The target is a universal stress protein from Halobacteria: MAIVAAIDDSEGAATVLEEAQTLAADLEEELHAVHVLKRSELVDVLEKDVKGQDPIENYEAQQIGESIVSRALGESTLPDPTVSVRVGDPATEITAYAEKQDARYVVIGGRQRSPTGKALFGSVTQKVIFDSPAPIVSVGLE

The starting binder is an antibody Fv: VH: QITLKESGPTLVKPTQTLTLTCTFSGFSIYDPFFSVSWIRQPPGKALEWLALIFSTDKELNNPSLKSRLTVTKDTSKNQVVLTMTNMDPVDTATYYCARRNFFEPFAYWGQGTLVTVSS VL: DIQMTQSPSSLSTSVGDRVTITCRASQGIRNSLAWYQQKPGKAPKLLIYEASTLESGVASRFSGSGSGTDFTFTISSLQPEDVATYFCQQYGEFPFTFGQGTKLEIK

The two are predicted to dock like this:
Amino acid sequence: MAIVAAIDDSEGAATVLEEAQTLAADLEEELHAVHVLKRSELVDVLEKDVKGQDPIENYEAQQIGESIVSRALGESTLPDPTVSVRVGDPATEITAYAEKQDARYVVIGGRQRSPTGKALFGSVTQKVIFDSPAPIVSVGLE
Amino acid sequence: QITLKESGPTLVKPTQTLTLTCTFSGFSIYDPFFSVSWIRQPPGKALEWLALIFSTDKELNNPSLKSRLTVTKDTSKNQVVLTMTNMDPVDTATYYCARRNFFEPFAYWGQGTLVTVSS
Amino acid sequence: DIQMTQSPSSLSTSVGDRVTITCRASQGIRNSLAWYQQKPGKAPKLLIYEASTLESGVASRFSGSGSGTDFTFTISSLQPEDVATYFCQQYGEFPFTFGQGTKLEIK
Repeated sequence: MAIVAAIDDSEGAATVLEEAQTLAADLEEELHAVHVLKRSELVDVLEKDVKGQDPIENYEAQQIGESIVSRALGESTLPDPTVSVRVGDPATEITAYAEKQDARYVVIGGRQRSPTGKALFGSVTQKVIFDSPAPIVSVGLE
Repeated sequence: QITLKESGPTLVKPTQTLTLTCTFSGFSIYDPFFSVSWIRQPPGKALEWLALIFSTDKELNNPSLKSRLTVTKDTSKNQVVLTMTNMDPVDTATYYCARRNFFEPFAYWGQGTLVTVSS
Repeated sequence: DIQMTQSPSSLSTSVGDRVTITCRASQGIRNSLAWYQQKPGKAPKLLIYEASTLESGVASRFSGSGSGTDFTFTISSLQPEDVATYFCQQYGEFPFTFGQGTKLEIK
């Protein structure tokens, strides 16, 4: 079984990854950091449709995701995660990866508090919470 | 504006090690979406891709030259360094550094530096 | 390694003529092919990528077509400033490889 952490290129990524590393270490489970490159972002940047089936595109996508995860890790002394990079819809790909890995927990960020203290989630996070095959650990990003 | 410029020796003796530096501006070595390549062109011949380095420090080398090539980054100086061992007269070429965004070909090139390998 | 076979090796033609250069990959590269222009003493200039997409700022007389293994580069009406060597390059597989080039001259 594995701990699956959903990591994006946001300021909150370091916090999500740190909590996931601690959880995986405490449970003696493998940690997988998954990053999803949205097709819409790649289409805008590259002005082409990226299907994720081209071997060179997959190799280059992996390097992007590893760079994002490496920056989020900083100088951590905990074991490095297995980095998986997928291309597609974030909620769909995160959920599919968690199922493939038989995830024990899915760790995600994006939880915020409204002025009334009510928890708020972005649309990707809401879909993952709804569709996840495993229990969700939601990291507060203050 | 993105720019790249090669620097290093223009004359190298056979068996010596070549060290070339690519100094660039207009983009960050920390950008996850870039790679920098070294490409050479012997006089009157085709371009030959030598190596690249990603933002992760992952290096890929042309298999025909892999044992002779090392590419490293100096992040504090926004530079990429090529080291090529055991130079031979057949390695006489103009050496370019070029930027590739992921999934794209080389849109940005340095001016090139001619390296002559001769006794 | 994917071999890029380019033809012709040289071409001499008149201003206003249509120029056609071909490039063949030794195995399928989908549309991961670029065309470059190189003038003596200068670095290559990217003209076309994804086999047919014109790089920003490149004149509309340049075009490319093809997919898989067979690719064509065309100058619809040759201009004096187009005297150069033209190269194809595949970027579908490491190592990246280039054609030998076509030297284009004006009669």

All structures and binding outcomes here are computed predictions, not measurements.

What does L:Y91F, in CDR-L3, do to the starting design? It is predicted to be neutral. L:Tyr91 only grazes Ile56 (each chain is numbered sequentially; H: and L: mark the binder's heavy and light chains, and target residues have no prefix). Phenylalanine grazes Ile56 and Lys48, so the hydroxyl seems dispensable. The starting design remains the parent, the best so far, which only an improvement replaces.

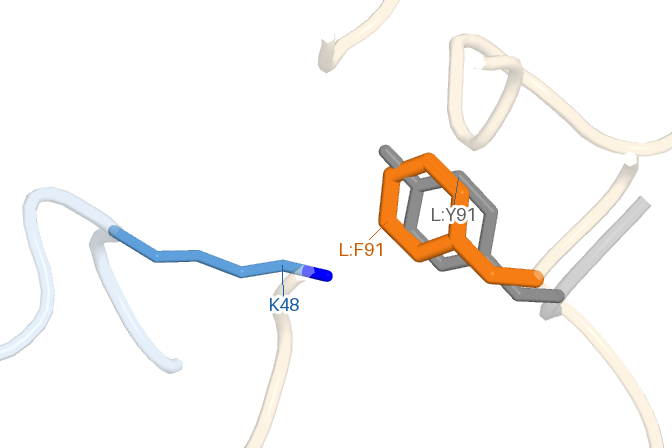
L:Y91F near Lys48, with the old side chain in gray, the new one in orange and the target in blue. Throughout, dashed lines are the polar contacts of just the one model drawn; some don't hold up in repeat predictions, and the text doesn't count them.

How does H:F33P/H:F103Y, in CDR-H1 and CDR-H3, fare? Predicted affinity is lower. In the parent, H:Phe33 rests on Ile64, while H:Phe103 lies among Leu46, Val50, Glu57, Glu60 and Ala61 and makes backbone hydrogen bonds to Lys48 and Glu60. The variant cannot be placed reliably. Proline may distort its loop, or the added hydroxyl may fit poorly, but the two effects cannot be separated.

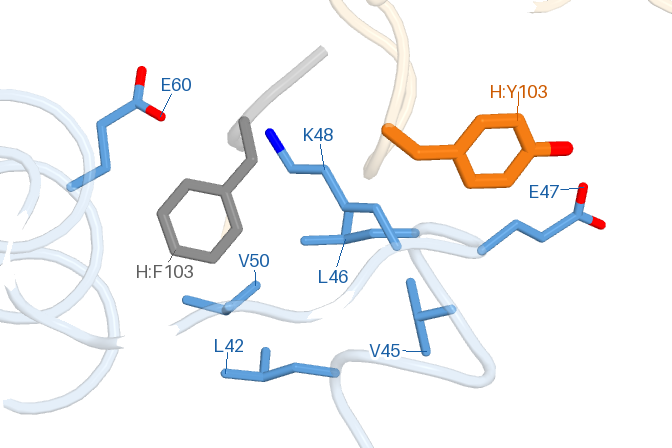
H:F103Y laid onto the parent's pose, with surrounding residues including Leu42, Leu46, Val50 and Glu60.

What if H:F33L/L:Y91F is made instead? The pair is predicted to be damaging, and its binding mode is uncertain. Because L:Y91F alone is neutral, suspicion falls on H:F33L. Leucine is hydrophobic too, but may not reproduce the fit of a flat ring against Ile64.

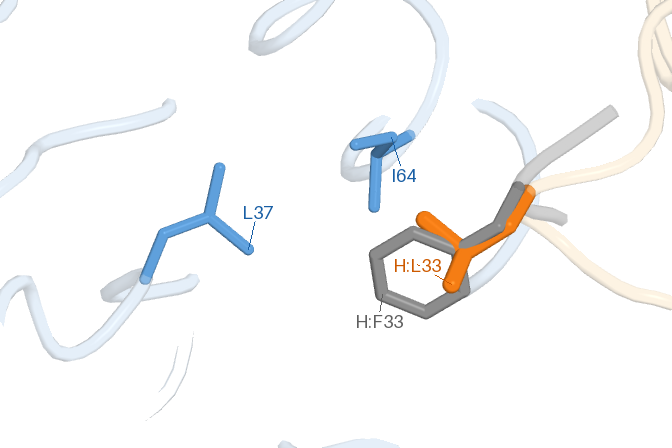
H:F33L beside Leu37 and Ile64.

What follows from H:F102N in CDR-H3? It is predicted to be tolerated. H:Phe102 lies against Glu60 and Ile64, whereas asparagine only brushes Glu60, and H:Phe103 loses its packing with Leu46 and Val50. Gains elsewhere may compensate: H:Tyr30 makes a backbone hydrogen bond to Arg71, H:Phe54 meets Glu60, and H:Thr56 settles against Gln63.

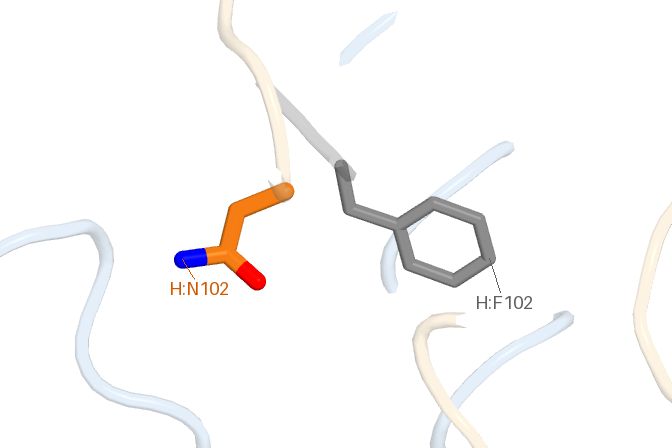
H:F102N with the parent laid onto the new pose and no target residue close enough to draw.

How does H:F54L/H:F103L, in CDR-H2 and CDR-H3, compare with the parent? This combination is predicted to be deleterious. It removes the ring lying against Tyr59 and Gln63 along with the one beside Leu46 and Val50, and yields no trustworthy pose. Smaller side chains plausibly cover these surfaces less well, though this round cannot apportion the loss.

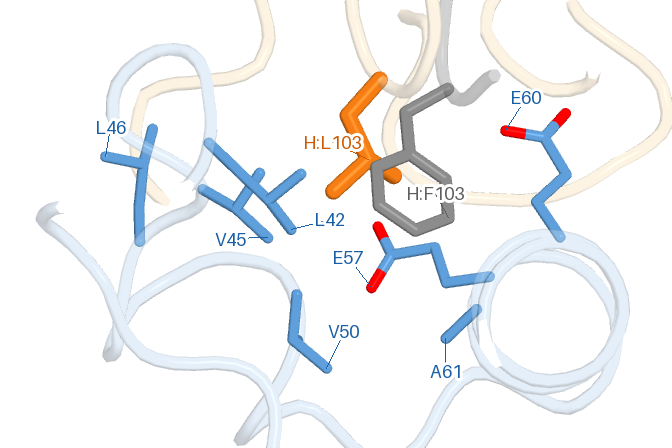
H:F103L with nearby residues including Leu46, Val50, Glu57, Glu60 and Ala61.

What is the effect of H:R100L in CDR-H3? Predicted affinity is lower. H:Arg100 forms a salt bridge with Glu60, which uncharged leucine cannot do. Losing that pairing is the likely cause, although the variant's own contacts are uncertain.

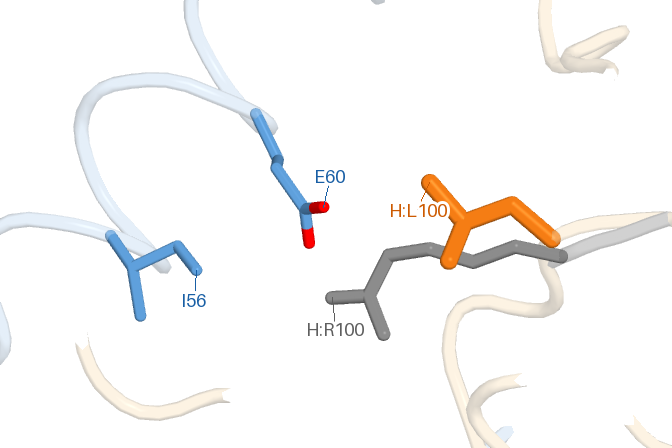
H:R100L laid onto the parent's pose, near Ile56 and Glu60.

And L:F96L, in CDR-L3? Predicted affinity hardly moves. L:Phe96 sits against Ile56, which leucine scarcely reaches. New packing of H:Phe54 with Glu60, H:Lys58 with Tyr59 and L:Arg30 with Gln53 may offset the looser fit.

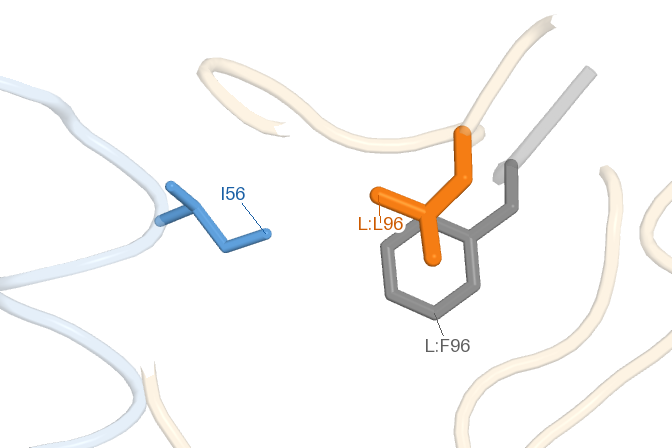
L:F96L beside Ile56.

What happens with L:Y91I? The substitution is predicted to be neutral. Branched isoleucine, like aromatic tyrosine, makes only glancing contact with Ile56, suggesting that this CDR-L3 position contributes little to the interface.

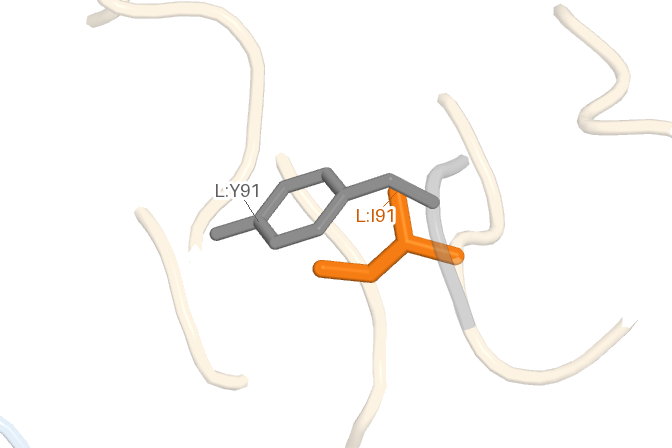
L:Y91I, with no target residue close enough to draw.

Where does H:R100G/L:Y91F stand? It is predicted to be damaging, and no dependable pose emerges. With L:Y91F neutral on its own, glycine is the probable cause. Like leucine at this position, it has no positive charge to offer Glu60.

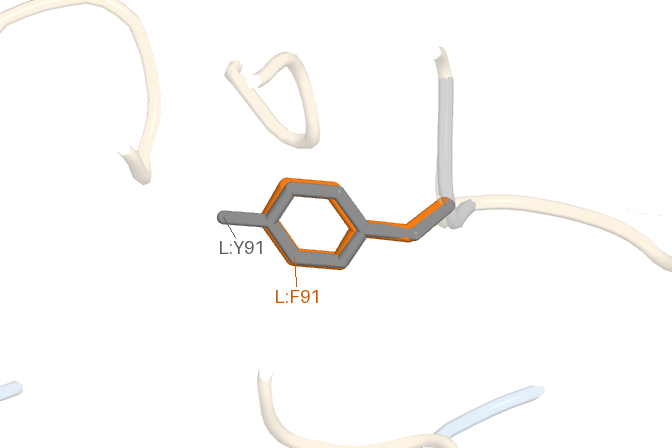
L:Y91F laid onto the parent's pose, with no target residue close enough to draw.

What comes of H:F54Y in CDR-H2? Predicted affinity is higher. Tyrosine keeps the ring against Tyr59 and Gln63, and adds both packing and a hydrogen bond with Glu60. A hydroxyl is a good donor to a carboxylate, which probably accounts for the gain. This variant becomes the parent.

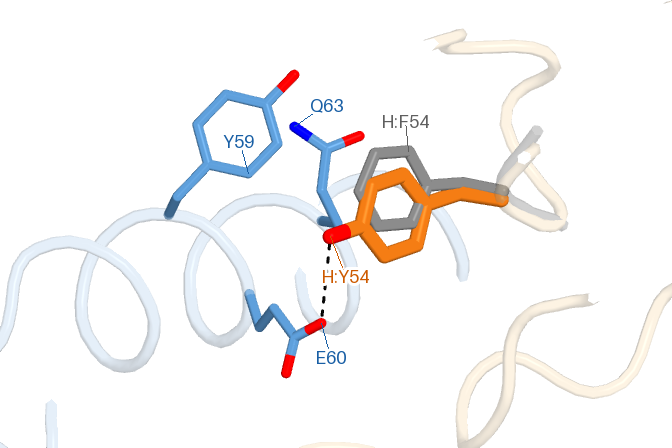
H:F54Y with Tyr59, Glu60 and Gln63.

How does this parent respond to L:S32D in CDR-L1? The change is predicted to be tolerated. L:Ser32 just brushes Asp54, and aspartate puts a second negative charge close to it. Repulsion might be expected, so the contacts do not explain the lack of a penalty. Serine stays.

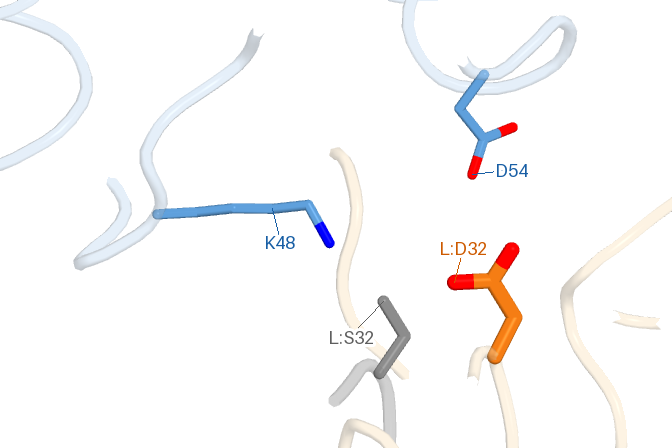
L:S32D near Lys48 and Asp54.

What does H:E104L do in CDR-H3? It is predicted to be advantageous. H:Glu104 sits near the like-charged Asp44, whereas leucine nestles against Leu46 and Lys48. In addition, framework residue L:Tyr49 hydrogen-bonds to the Leu46 backbone, H:Tyr30 gains a backbone hydrogen bond to Arg71, and H:Thr56 packs against Gln63. The benefit likely comes from trading repulsion for nonpolar contact. H:E104L joins H:F54Y in the parent.

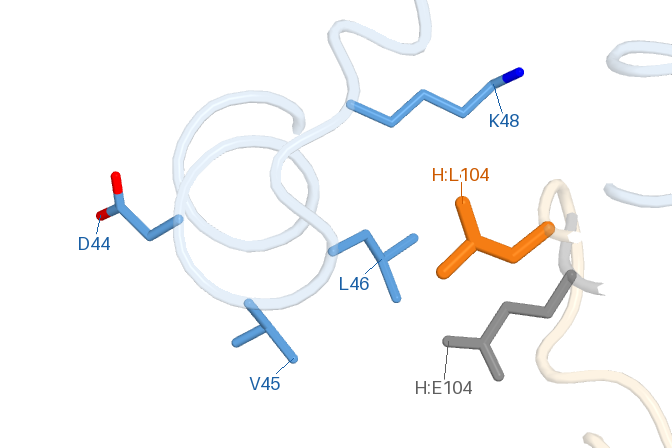
H:E104L among Asp44, Val45, Leu46 and Lys48.

What about H:F33V in CDR-H1? Predicted affinity is far lower. Valine still meets Ile64, but H:Pro32 exchanges contact with Arg71 for contact with Ile64, H:Leu104 loses Lys48, and the L:Tyr49 hydrogen bond to Leu46 disappears. These scattered losses suggest that the ring of H:Phe33 helps seat the whole binder, beyond simply covering Ile64.

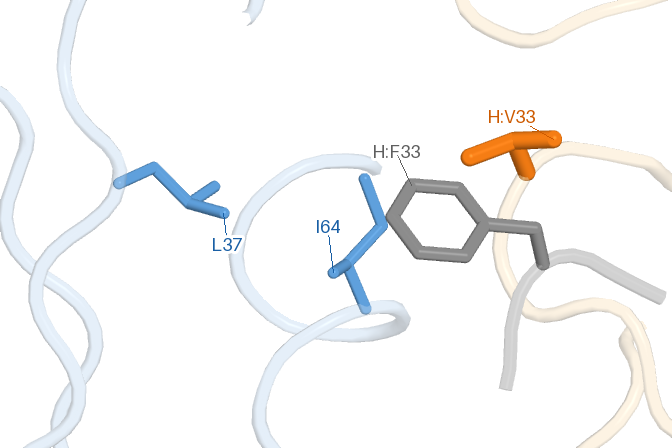
H:F33V beside Leu37 and Ile64.

How does H:S55A, in CDR-H2, turn out? It is predicted to be neutral, leaving the parent unchanged. H:Ser55 hydrogen-bonds to Ser67, which alanine only skims. That bond may be worth little because water can satisfy both serines in the unbound proteins.

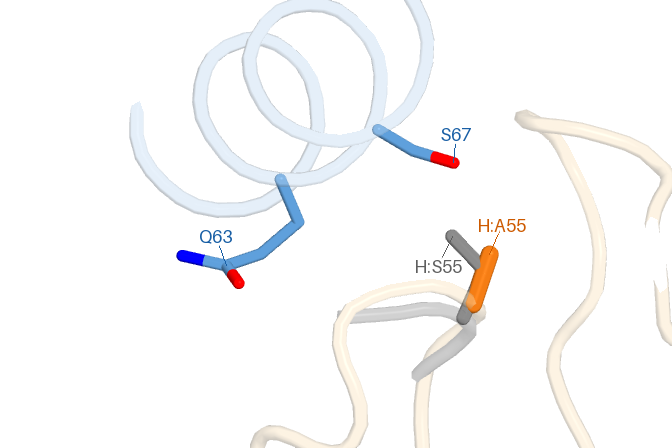
H:S55A near Gln63 and Ser67.

What does H:F103L do by itself? It is predicted to be deleterious. Leucine keeps the backbone hydrogen bonds to Lys48 and Glu60 and still lies against Lys48, Val50 and Glu57, but loses the ring's packing with Leu42, Leu46, Glu60, Ala61 and Ile64. The contacts of H:Leu104 with Lys48 and L:Tyr49 with Leu46 also go. H:Phe102 picks up Leu46 and Ala61, apparently too little to make up for an underfilled pocket.

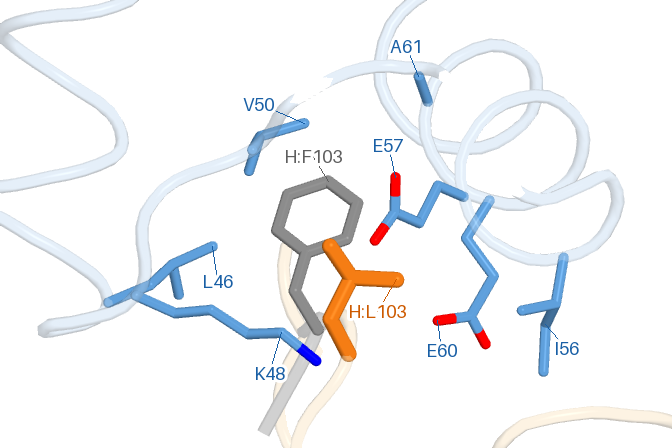
H:F103L with neighbors including Leu46, Lys48, Val50, Glu57 and Glu60.

What results from H:S55A/H:F102A, in CDR-H2 and CDR-H3? The pair is predicted to be beneficial. H:Ala55 again gives up the hydrogen bond to Ser67, while H:Ala102 stays against Glu60 and Ile64 despite its small size. Leu42 now meets H:Phe33 instead of H:Phe103. Since H:S55A alone is neutral in this parent, H:F102A seems to make the difference, though it may need its partner. Removing bulk may let the nearby rings settle better, but the contacts do not clearly explain the gain. Both substitutions are kept.

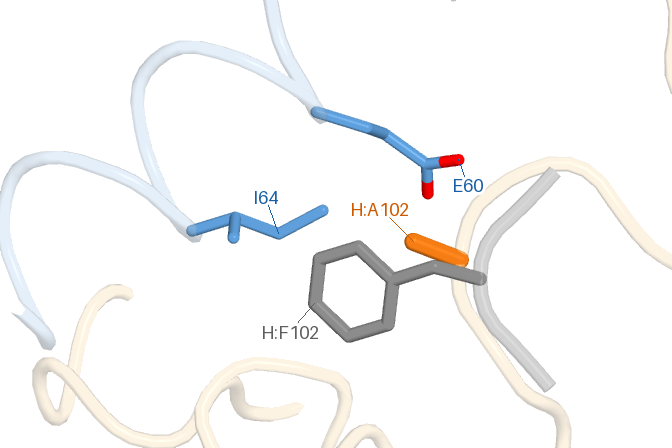
H:F102A beside Glu60 and Ile64.

The best design overall carries H:F54Y/H:S55A/H:F102A/H:E104L, with a confidently modelled interface and far higher predicted affinity than the start: VH: QITLKESGPTLVKPTQTLTLTCTFSGFSIYDPFFSVSWIRQPPGKALEWLALIYATDKELNNPSLKSRLTVTKDTSKNQVVLTMTNMDPVDTATYYCARRNAFLPFAYWGQGTLVTVSS VL: DIQMTQSPSSLSTSVGDRVTITCRASQGIRNSLAWYQQKPGKAPKLLIYEASTLESGVASRFSGSGSGTDFTFTISSLQPEDVATYFCQQYGEFPFTFGQGTKLEIK

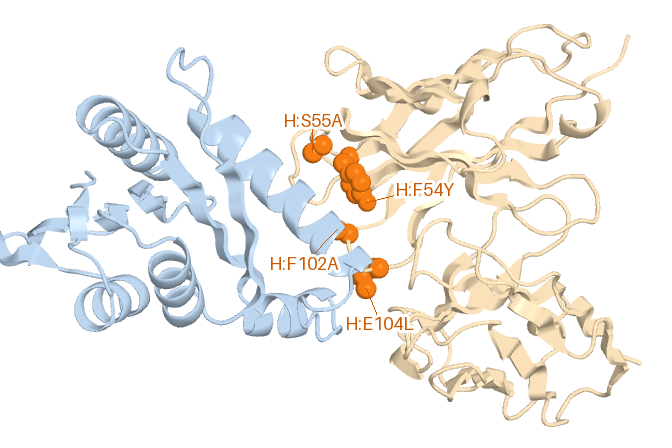
The whole final complex, with the target in pale blue, the binder in pale orange and the side chains that differ from the start as orange spheres.

Against this target, the predictions favor a binder whose heavy chain covers the helical surface from Ile56 to Arg71 and reaches across to Leu42, Leu46 and Val50. Phenylalanine is preferred at H:103, where it fills a largely nonpolar pocket, and at H:33, against Leu42 and Ile64. Glu60 is best served by a positive charge from H:Arg100 and a hydrogen-bonding aromatic, H:Tyr54. H:104 favors a nonpolar side chain against Leu46 and Lys48, and a small one suits H:102, at least alongside H:Ala55.

The light chain supplies packing against Ile56 and salt bridges from L:Arg30 to Asp54 and L:Glu50 to Lys48, and it tolerates the substitutions tried at L:32, L:91 and L:96 without predicted gain. The predictions argue against shrinking the rings at H:33 or H:103, removing the charge at H:100, or placing an acidic side chain at H:104 beside Asp44.